# Tuning a minibinder against KRR-R motif-containing protein 1

Target, KRR-R motif-containing protein 1 from Rosoideae incertae sedis (possibly a single domain): MEICGRYQSDKPGGGTYEFTSFTTYFAEYQLPKLSDSFSMVESALAEHGITYKLDLVKRYMIVITNERTKDPDMIHRARELIRLLSKTDVSPSMAIEILNGNLHHDFIKTGHQDGGLSKIHGISDERFAKRRNRFVKNLKGNSVTAAGTSLVHVKVVRKIVERCFVDNVNPAAVVKSLN

Starting binder, 94 residues: MKLKMEIKPKYIVKDKKKKKEKKLTIKIEIEELKDDPDKIKGIIEGDDFIKEFIMNEKDGKEKFLEKVNEVIKEILKIKGIKEIEEIGYEIKLL

Here is the predicted structure of the unmutated complex.
Amino acid sequence: MEICGRYQSDKPGGGTYEFTSFTTYFAEYQLPKLSDSFSMVESALAEHGITYKLDLVKRYMIVITNERTKDPDMIHRARELIRLLSKTDVSPSMAIEILNGNLHHDFIKTGHQDGGLSKIHGISDERFAKRRNRFVKNLKGNSVTAAGTSLVHVKVVRKIVERCFVDNVNPAAVVKSLN
Amino acid sequence: MKLKMEIKPKYIVKDKKKKKEKKLTIKIEIEELKDDPDKIKGIIEGDDFIKEFIMNEKDGKEKFLEKVNEVIKEILKIKGIKEIEEIGYEIKLL
């Protein structure tokens, strides 16, 4: 489908000249994973009428709605898919399970960014770094991703993260208290 | 034929300690070139810039988005923003 398709001005088939897209850039270390999984990701997105493009030279991914998109909200799940693939070590198969709703996830902001636990609760940079390292040794960054087949378990992980980062409780103690 | 689009790209300034989502509002007009019917001219206008690009009409949505992304990256680089993690668009004809 051409962007400016020659004089296709009518829309009896619906918005072929209207679309939603997201572009995500990724670091060089992701190249092998993304190159090896291209066909799998393309096929999974095509089932929802979403075009997937991967550029290994300029290092980006694009998801675009097309004429076969049946659920317009699926583009937002596709956006999360390419975010996970570009920014985390989540496997392509796991990211596809999240896309298809077979895997629940929660992206927990722990640092001082907008909506982060440390900003909301006034936790100093020093305390944040100490609590992050205790949560997972040598953990870096300002967010934690929980994923699992049970929504209840994903919510439990969020509670554990909150207790550890906000209430300064040892992760092992929180886990014991839940059983 | 002229196509007008309003696009609200989102971008994140990459800092290992801070990530901040920023928005840029742009309008894009697409015109057919009378001298070359196989090509189109895109005009991208923001609050403080106007940029143009030319592409083949048959290149499709993917190439169009590539051109727009390149322009947006140029504008943000001039504004001191070196790395972008994500750009999102909702594109509708006006």
């Amino acid at each position: 489908m051409e962007i400016c398709g020659r004089y296709q001005s009518d829309k009896p088939g619906g918005g072929t000249y209207e679309f939603t897209s997201f572009t995500t850039y990724f670091a060089e270390y992701q190249l092998p994973k993304l190159s090896d999984s291209f066909s799998m990701v393309e096929s999974a997105l095509a089932e929802h009428g979403i075009t997937y493009k991967l550029d290994l030279v300029k290092r980006y991914m694009i998801v675009i709605t097309n004429e076969r998109t049946k659920d317009p909200d699926m583009i937002h799940r596709a956006r999360e898919l390419i975010r996970l693939l570009s920014k985390t070590d989540v496997s392509p198969s796991m990211a596809i399970e999240i896309l298809n709703g077979n895997l629940h996830h929660d992206f927990i902001k722990t640092g001082h960014q907008d909506g982060g636990l440390s900003k909301i609760h006034g936790i100093s940079d020093e305390r944040f770094a100490k609590r992050r390292n205790r949560f997972v040794k040598n953990l870096k960054g300002n967010s934690v991703t929980a994923a699992g087949t049970s929504l209840v378990h994903v919510k439990v992980v969020r509670k554990i993260v909150e207790r550890c980062f906000v209430d300064n409780v040892n992760p092992a103690a929180v886990v014991k208290s839940l059983n | 034929m002229k196509l007008k689009m309003e696009i609200k790209p989102k971008y994140i300034v990459k800092d290992k300690k801070k990530k901040k989502e920023k928005k840029l509002t742009i309008k894009i007009e697409i015109e057919e070139l009378k001298d070359d019917p196989d090509k189109i001219k895109g005009i991208i206008e923001g609050d403080d810039f106007i940029k143009e690009f030319i592409m083949n009409e048959k290149d499709g949505k993917e190439k169009f988005l590539e051109k727009v992304n390149e322009v947006i990256k140029e504008i943000l680089k001039i504004k001191g923003i070196k790395e972008i993690e994500e750009i999102g668009y909702e594109i509708k004809l006006l």

The site is a β-sheet edge and the surface beside it. The binder's last strand pairs with the target's Phe19, Ser21, Thr23 and Tyr25, while its helix lies over target Phe19 and Ile64. Salt bridges join binder glutamates to the target's Lys58, Arg79, Arg83 and Lys87.

All structures and binding effects here come from computation, not experiment. Each trial is compared with the baseline, the best design up to that point.

## Trial 1: K61Q

K61Q is predicted to bind better and becomes the baseline. In the binder's helix, Lys61 packs against target Ile3 and Phe19. Gln61 keeps Phe19 and trades Ile3 for Ile64 as the binder shifts, although some packing on target Tyr25 is lost. A shorter, uncharged side chain may sit more comfortably beside this hydrophobic patch.

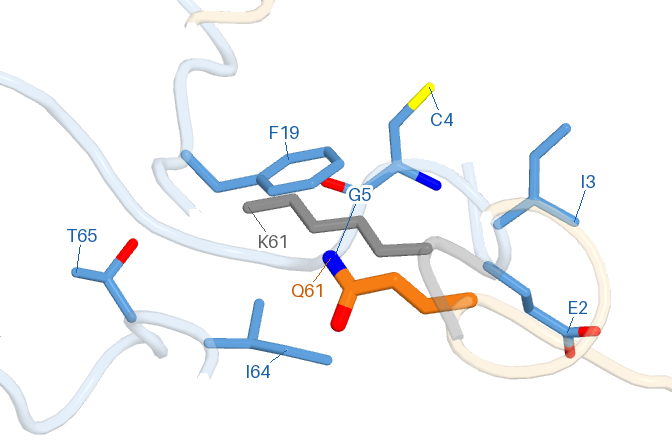
K61Q near target Ile3, Phe19 and Ile64, with the old side chain in gray, the new one in orange and target residues in blue. Here and below, any dashes link polar atoms that lie close in one sampled model; the text goes by what most predictions agree on, which may be fewer bonds.

## Trial 2: I91Y

With I91Y, predicted binding is reduced. Binder Ile91, just past the pairing strand, packs on target Phe19 and makes a backbone hydrogen bond to it. Tyrosine keeps the packing but loses the bond, perhaps because the ring is too bulky to let the chain lie close.

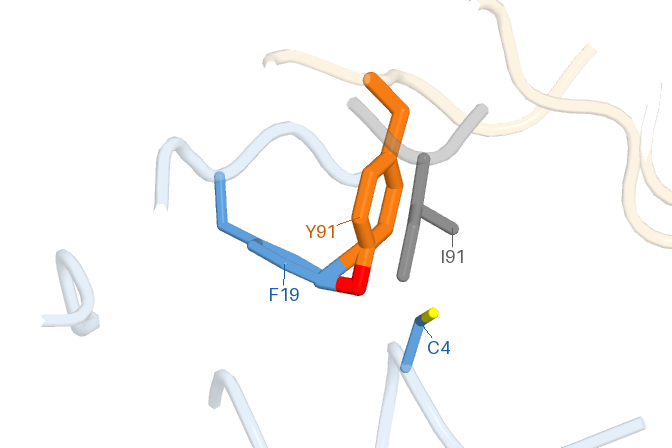
I91Y with target Cys4 and Phe19.

## Trial 3: Q61H

Q61H is predicted to bind much worse. The baseline's Gln61 rests on target Phe19 and Ile64, but histidine yields no reliable model of the complex. Lysine and glutamine are both flexible, so a rigid ring may simply not fit.

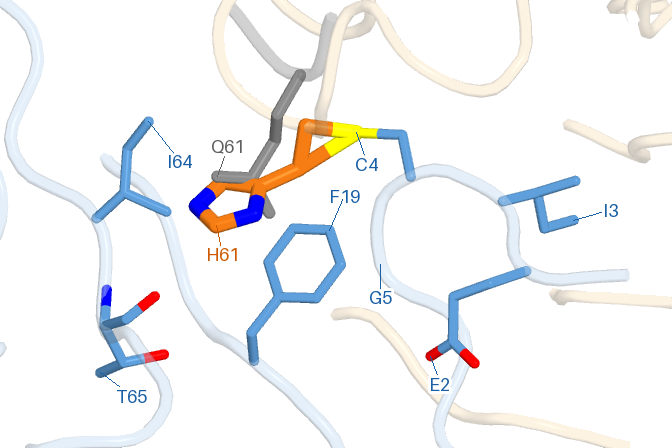
Q61H near target Phe19, Ile64 and Thr65.

## Trial 4: E57D/E85D

The pair E57D/E85D is predicted to be deleterious. Binder loop residue 57, previously without a stable contact, now touches target Met1 and hydrogen-bonds to the Glu2 backbone. On the binder's strand, Asp85 retains the backbone bond to target Tyr25 and the salt bridge to Lys87, but no longer packs on that lysine. The lost packing could matter, though neither swap is tested alone.

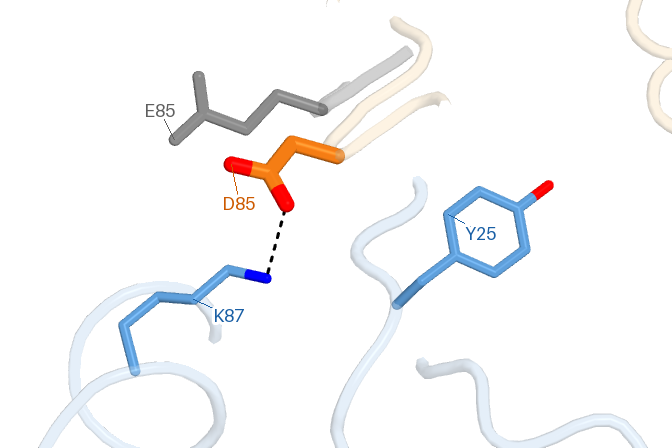
E85D with target Tyr25 and Lys87.

## Trial 5: E86Y

The modelled interface deteriorates sharply with E86Y. Binder Glu86 reaches from the pairing strand to form salt bridges with target Arg79 and Arg83. Tyrosine cannot replace that charge, which probably explains why the variant has no dependable docked position.

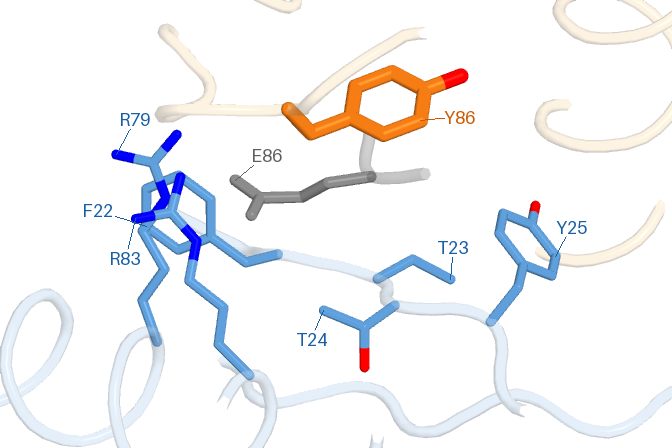
E86Y laid onto the baseline pose, near target Arg79 and Arg83.

## Trial 6: G88I

G88I is predicted to be strongly deleterious. Binder Gly88, in the middle of the pairing strand, only grazes target Ser21 and Phe22, and with isoleucine the complex cannot be modelled with confidence. What looks like spare room may be too tight for a branched side chain.

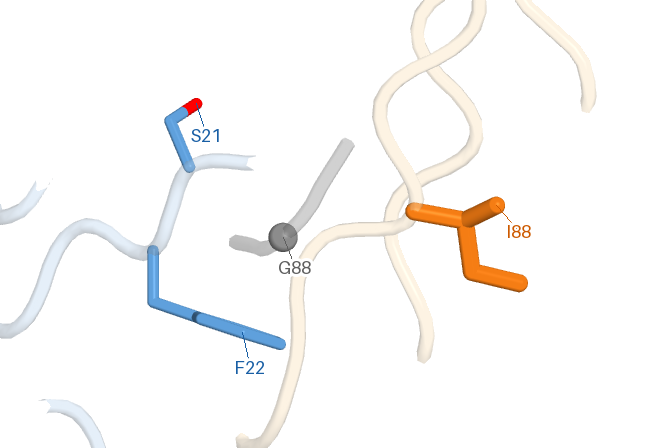
G88I superimposed on the baseline pose, beside target Ser21 and Phe22.

## Trial 7: L65V

L65V is predicted to bind much better and is carried forward. In the binder's helix, Leu65 touches target Phe19 and Ile64; valine keeps both and adds Ser21 and Ile62. The pose shifts, so that binder Gln61 hydrogen-bonds to the target's Thr65 backbone and binder Lys73 regains target Tyr25. A smaller side chain making more contacts suggests that leucine was holding the helix off the sheet.

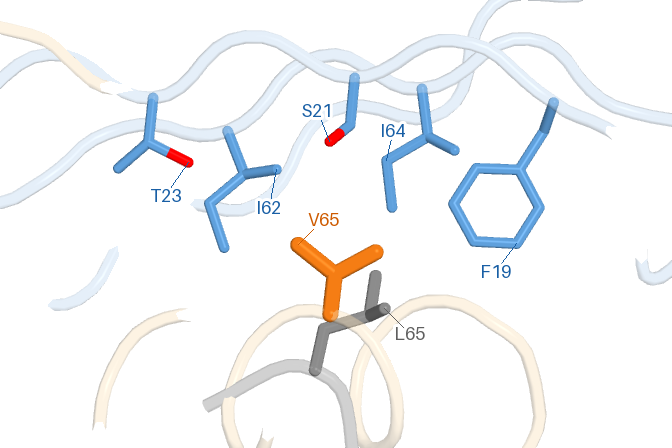
L65V among target Phe19, Ser21, Ile62 and Ile64.

## Trial 8: F64L/I91T

Predicted binding is improved by F64L/I91T, and both swaps join the baseline. In the binder's helix, Leu64 keeps the phenylalanine's contact with target Phe19 and adds Tyr17. Binder Thr91 preserves the packing and backbone bond to Phe19, while its hydroxyl bonds to the backbone of target Tyr17 and Phe19. The pose adjusts, bringing binder Glu90 against target Thr20. Either swap, or both, could account for the gain.

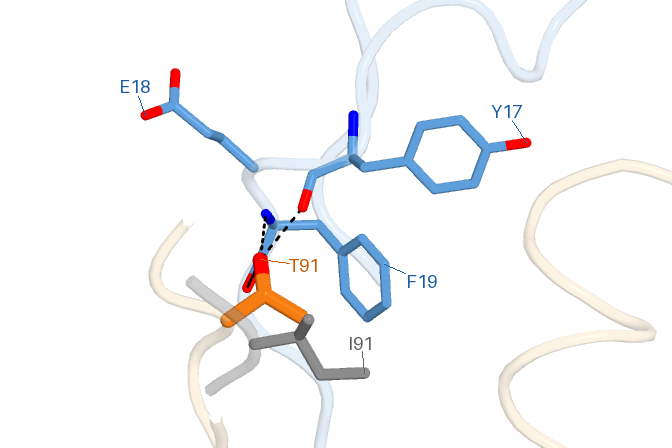
I91T alongside target Tyr17, Glu18 and Phe19.

## Trial 9: E62D

E62D is predicted to bind far worse. Glu62, in the binder's helix, packs on target Thr51, whereas aspartate has no lasting contact. The binder moves, and its Glu66 and Ile87 lose their packing on target Tyr60 and Tyr25, respectively. Since the charge is the same, the shorter reach is a likely cause.

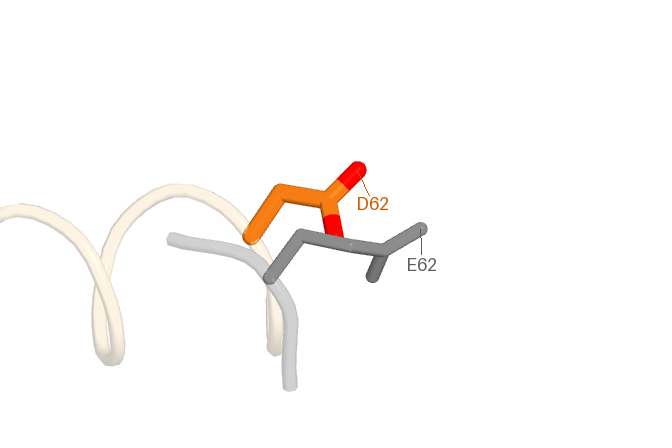
E62D with the baseline binder laid onto the new pose, where no target residue is near enough to draw.

## Trial 10: E66K

Predicted binding is greatly reduced by E66K, which leaves no convincing bound arrangement. In the baseline helix, Glu66 forms a salt bridge with target Lys53 and both packs on and hydrogen-bonds to Tyr60. Target Asp55 is close, so a positive charge might seem attractive. However, Lys53 and the nearby Lys58 would presumably repel it.

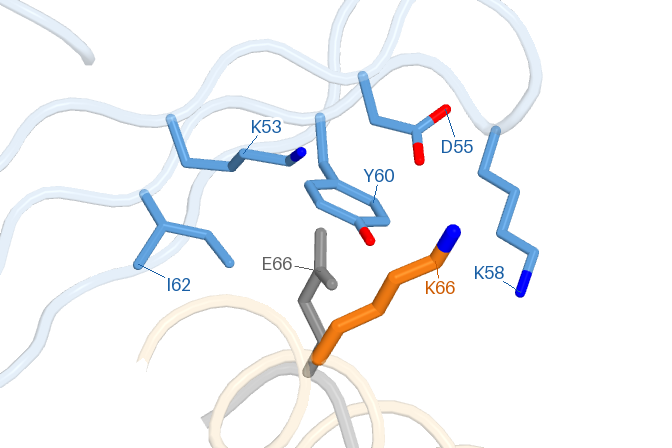
E66K placed on the baseline pose, among target Lys53, Asp55, Lys58 and Tyr60.

## Trial 11: T91P

With T91P, the modelled interface deteriorates badly. Proline still packs on target Phe19, but all of binder Thr91's hydrogen bonds to Tyr17 and Phe19 disappear. With neither a hydroxyl nor a backbone NH, proline probably cannot fasten this end of the strand.

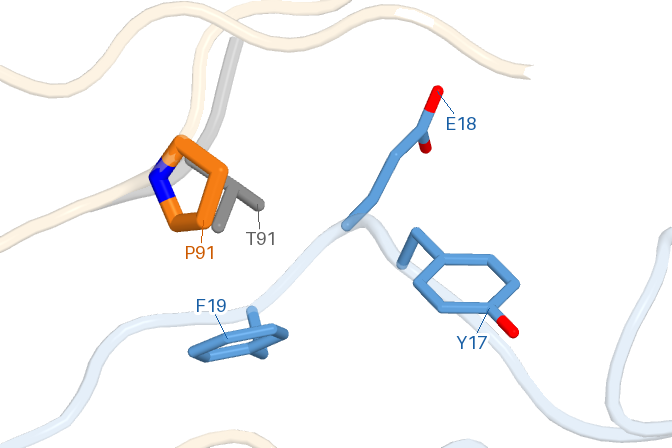
T91P next to target Tyr17, Glu18 and Phe19.

## Trial 12: E62L

E62L is predicted to be neutral, so the baseline keeps Glu62. Leucine exchanges the contact with target Thr51 for packing on Lys53, Ile62 and Ile64. Taken with E62D, this suggests that the position needs enough reach or nonpolar surface to meet the target, and that its charge is dispensable.

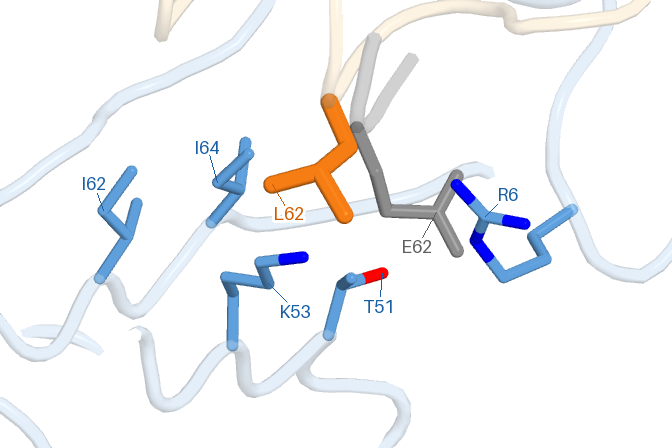
E62L near target Thr51, Lys53, Ile62 and Ile64.

## Trial 13: I30W

I30W is predicted to bind worse. Ile30, on the binder's third strand, packs against target Tyr17. Tryptophan finds no consistent partner, the pose shifts, and binder Leu64 also loses Tyr17. The large ring seems to disrupt the snug cluster around that tyrosine.

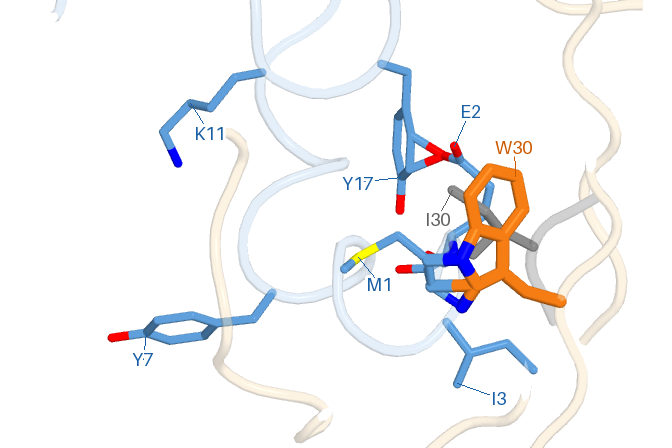
I30W with target Tyr17 and N-terminal residues including Met1 and Ile3.

## Trial 14: T91F

T91F is predicted to be deleterious. Phenylalanine keeps the packing and backbone bond to target Phe19 but lacks threonine's side-chain hydrogen bonds. The binder shifts, and its Leu3, Met5 and Ile30 all lose target Tyr17. Both aromatic swaps here fare worse, this one with the backbone bond intact, which points to bulk as a shared problem.

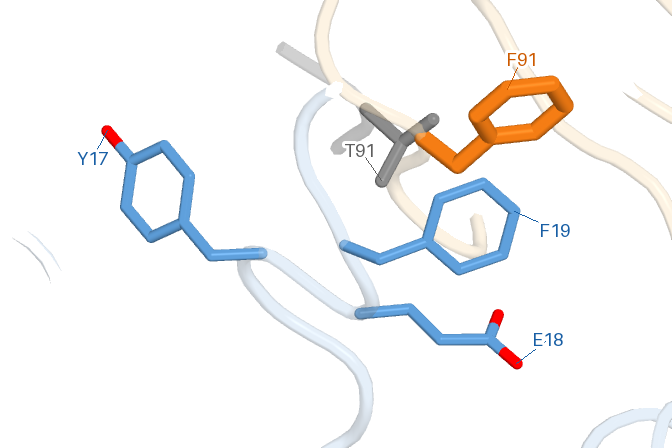
T91F beside target Tyr17, Glu18 and Phe19.

## Trial 15: K73R

Predicted binding is essentially unchanged by K73R, and the baseline keeps Lys73. At this position in the binder's helix, both residues pack on target Tyr25, so either long side chain appears to serve.

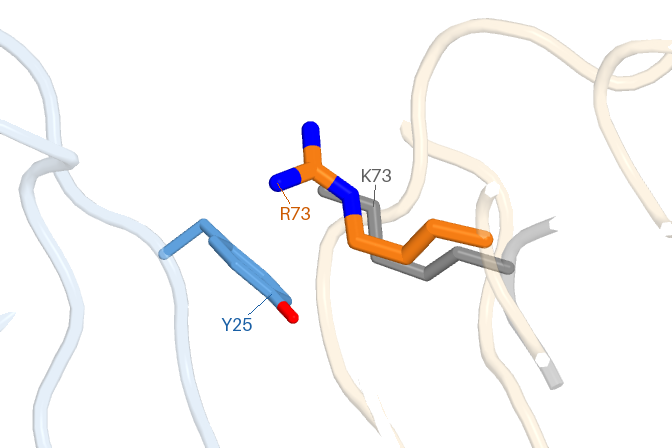
K73R against target Tyr25.

## The final design

The best design is the trial 8 baseline, carrying K61Q/F64L/L65V/I91T. It is predicted to bind much better than the start, with a confidently modelled interface.

Final binder: MKLKMEIKPKYIVKDKKKKKEKKLTIKIEIEELKDDPDKIKGIIEGDDFIKEFIMNEKDGQEKLVEKVNEVIKEILKIKGIKEIEEIGYETKLL

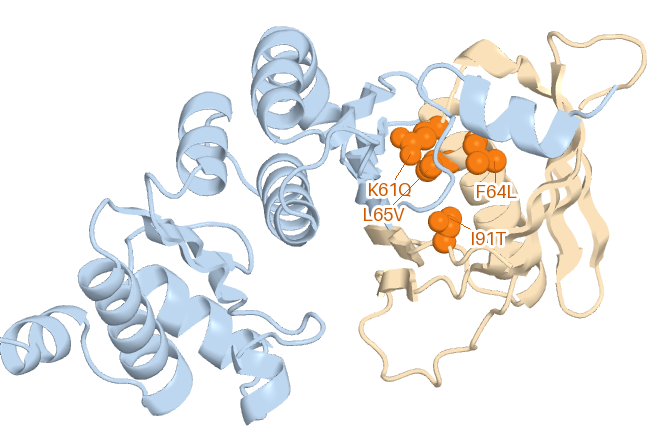
The final complex, with the target in pale blue, the binder in pale orange and the side chains that differ from the start as orange spheres.

## What this target wants

The predictions favor a binder strand paired with the target's edge from Phe19 to Tyr25, through binder residues 85, 87, 89 and 91. Keep glycine at 88, where isoleucine is poorly tolerated. At 91 they favor a compact residue able to hydrogen-bond, such as threonine, over proline or an aromatic ring.

Around target Tyr17, Phe19, Ile62 and Ile64, they favor modestly sized binder side chains: Val65 most clearly, along with Gln61, Ile30 and possibly Leu64. Avoid histidine at 61 and tryptophan at 30.

The target's basic patches call for acids, with binder Glu66 facing Lys53 and Glu86 facing Arg79 and Arg83. Reversing the first charge or replacing the second with tyrosine is predicted to be very costly. Binder position 62 accepts glutamate or leucine but not the shorter aspartate, and position 73 takes either lysine or arginine.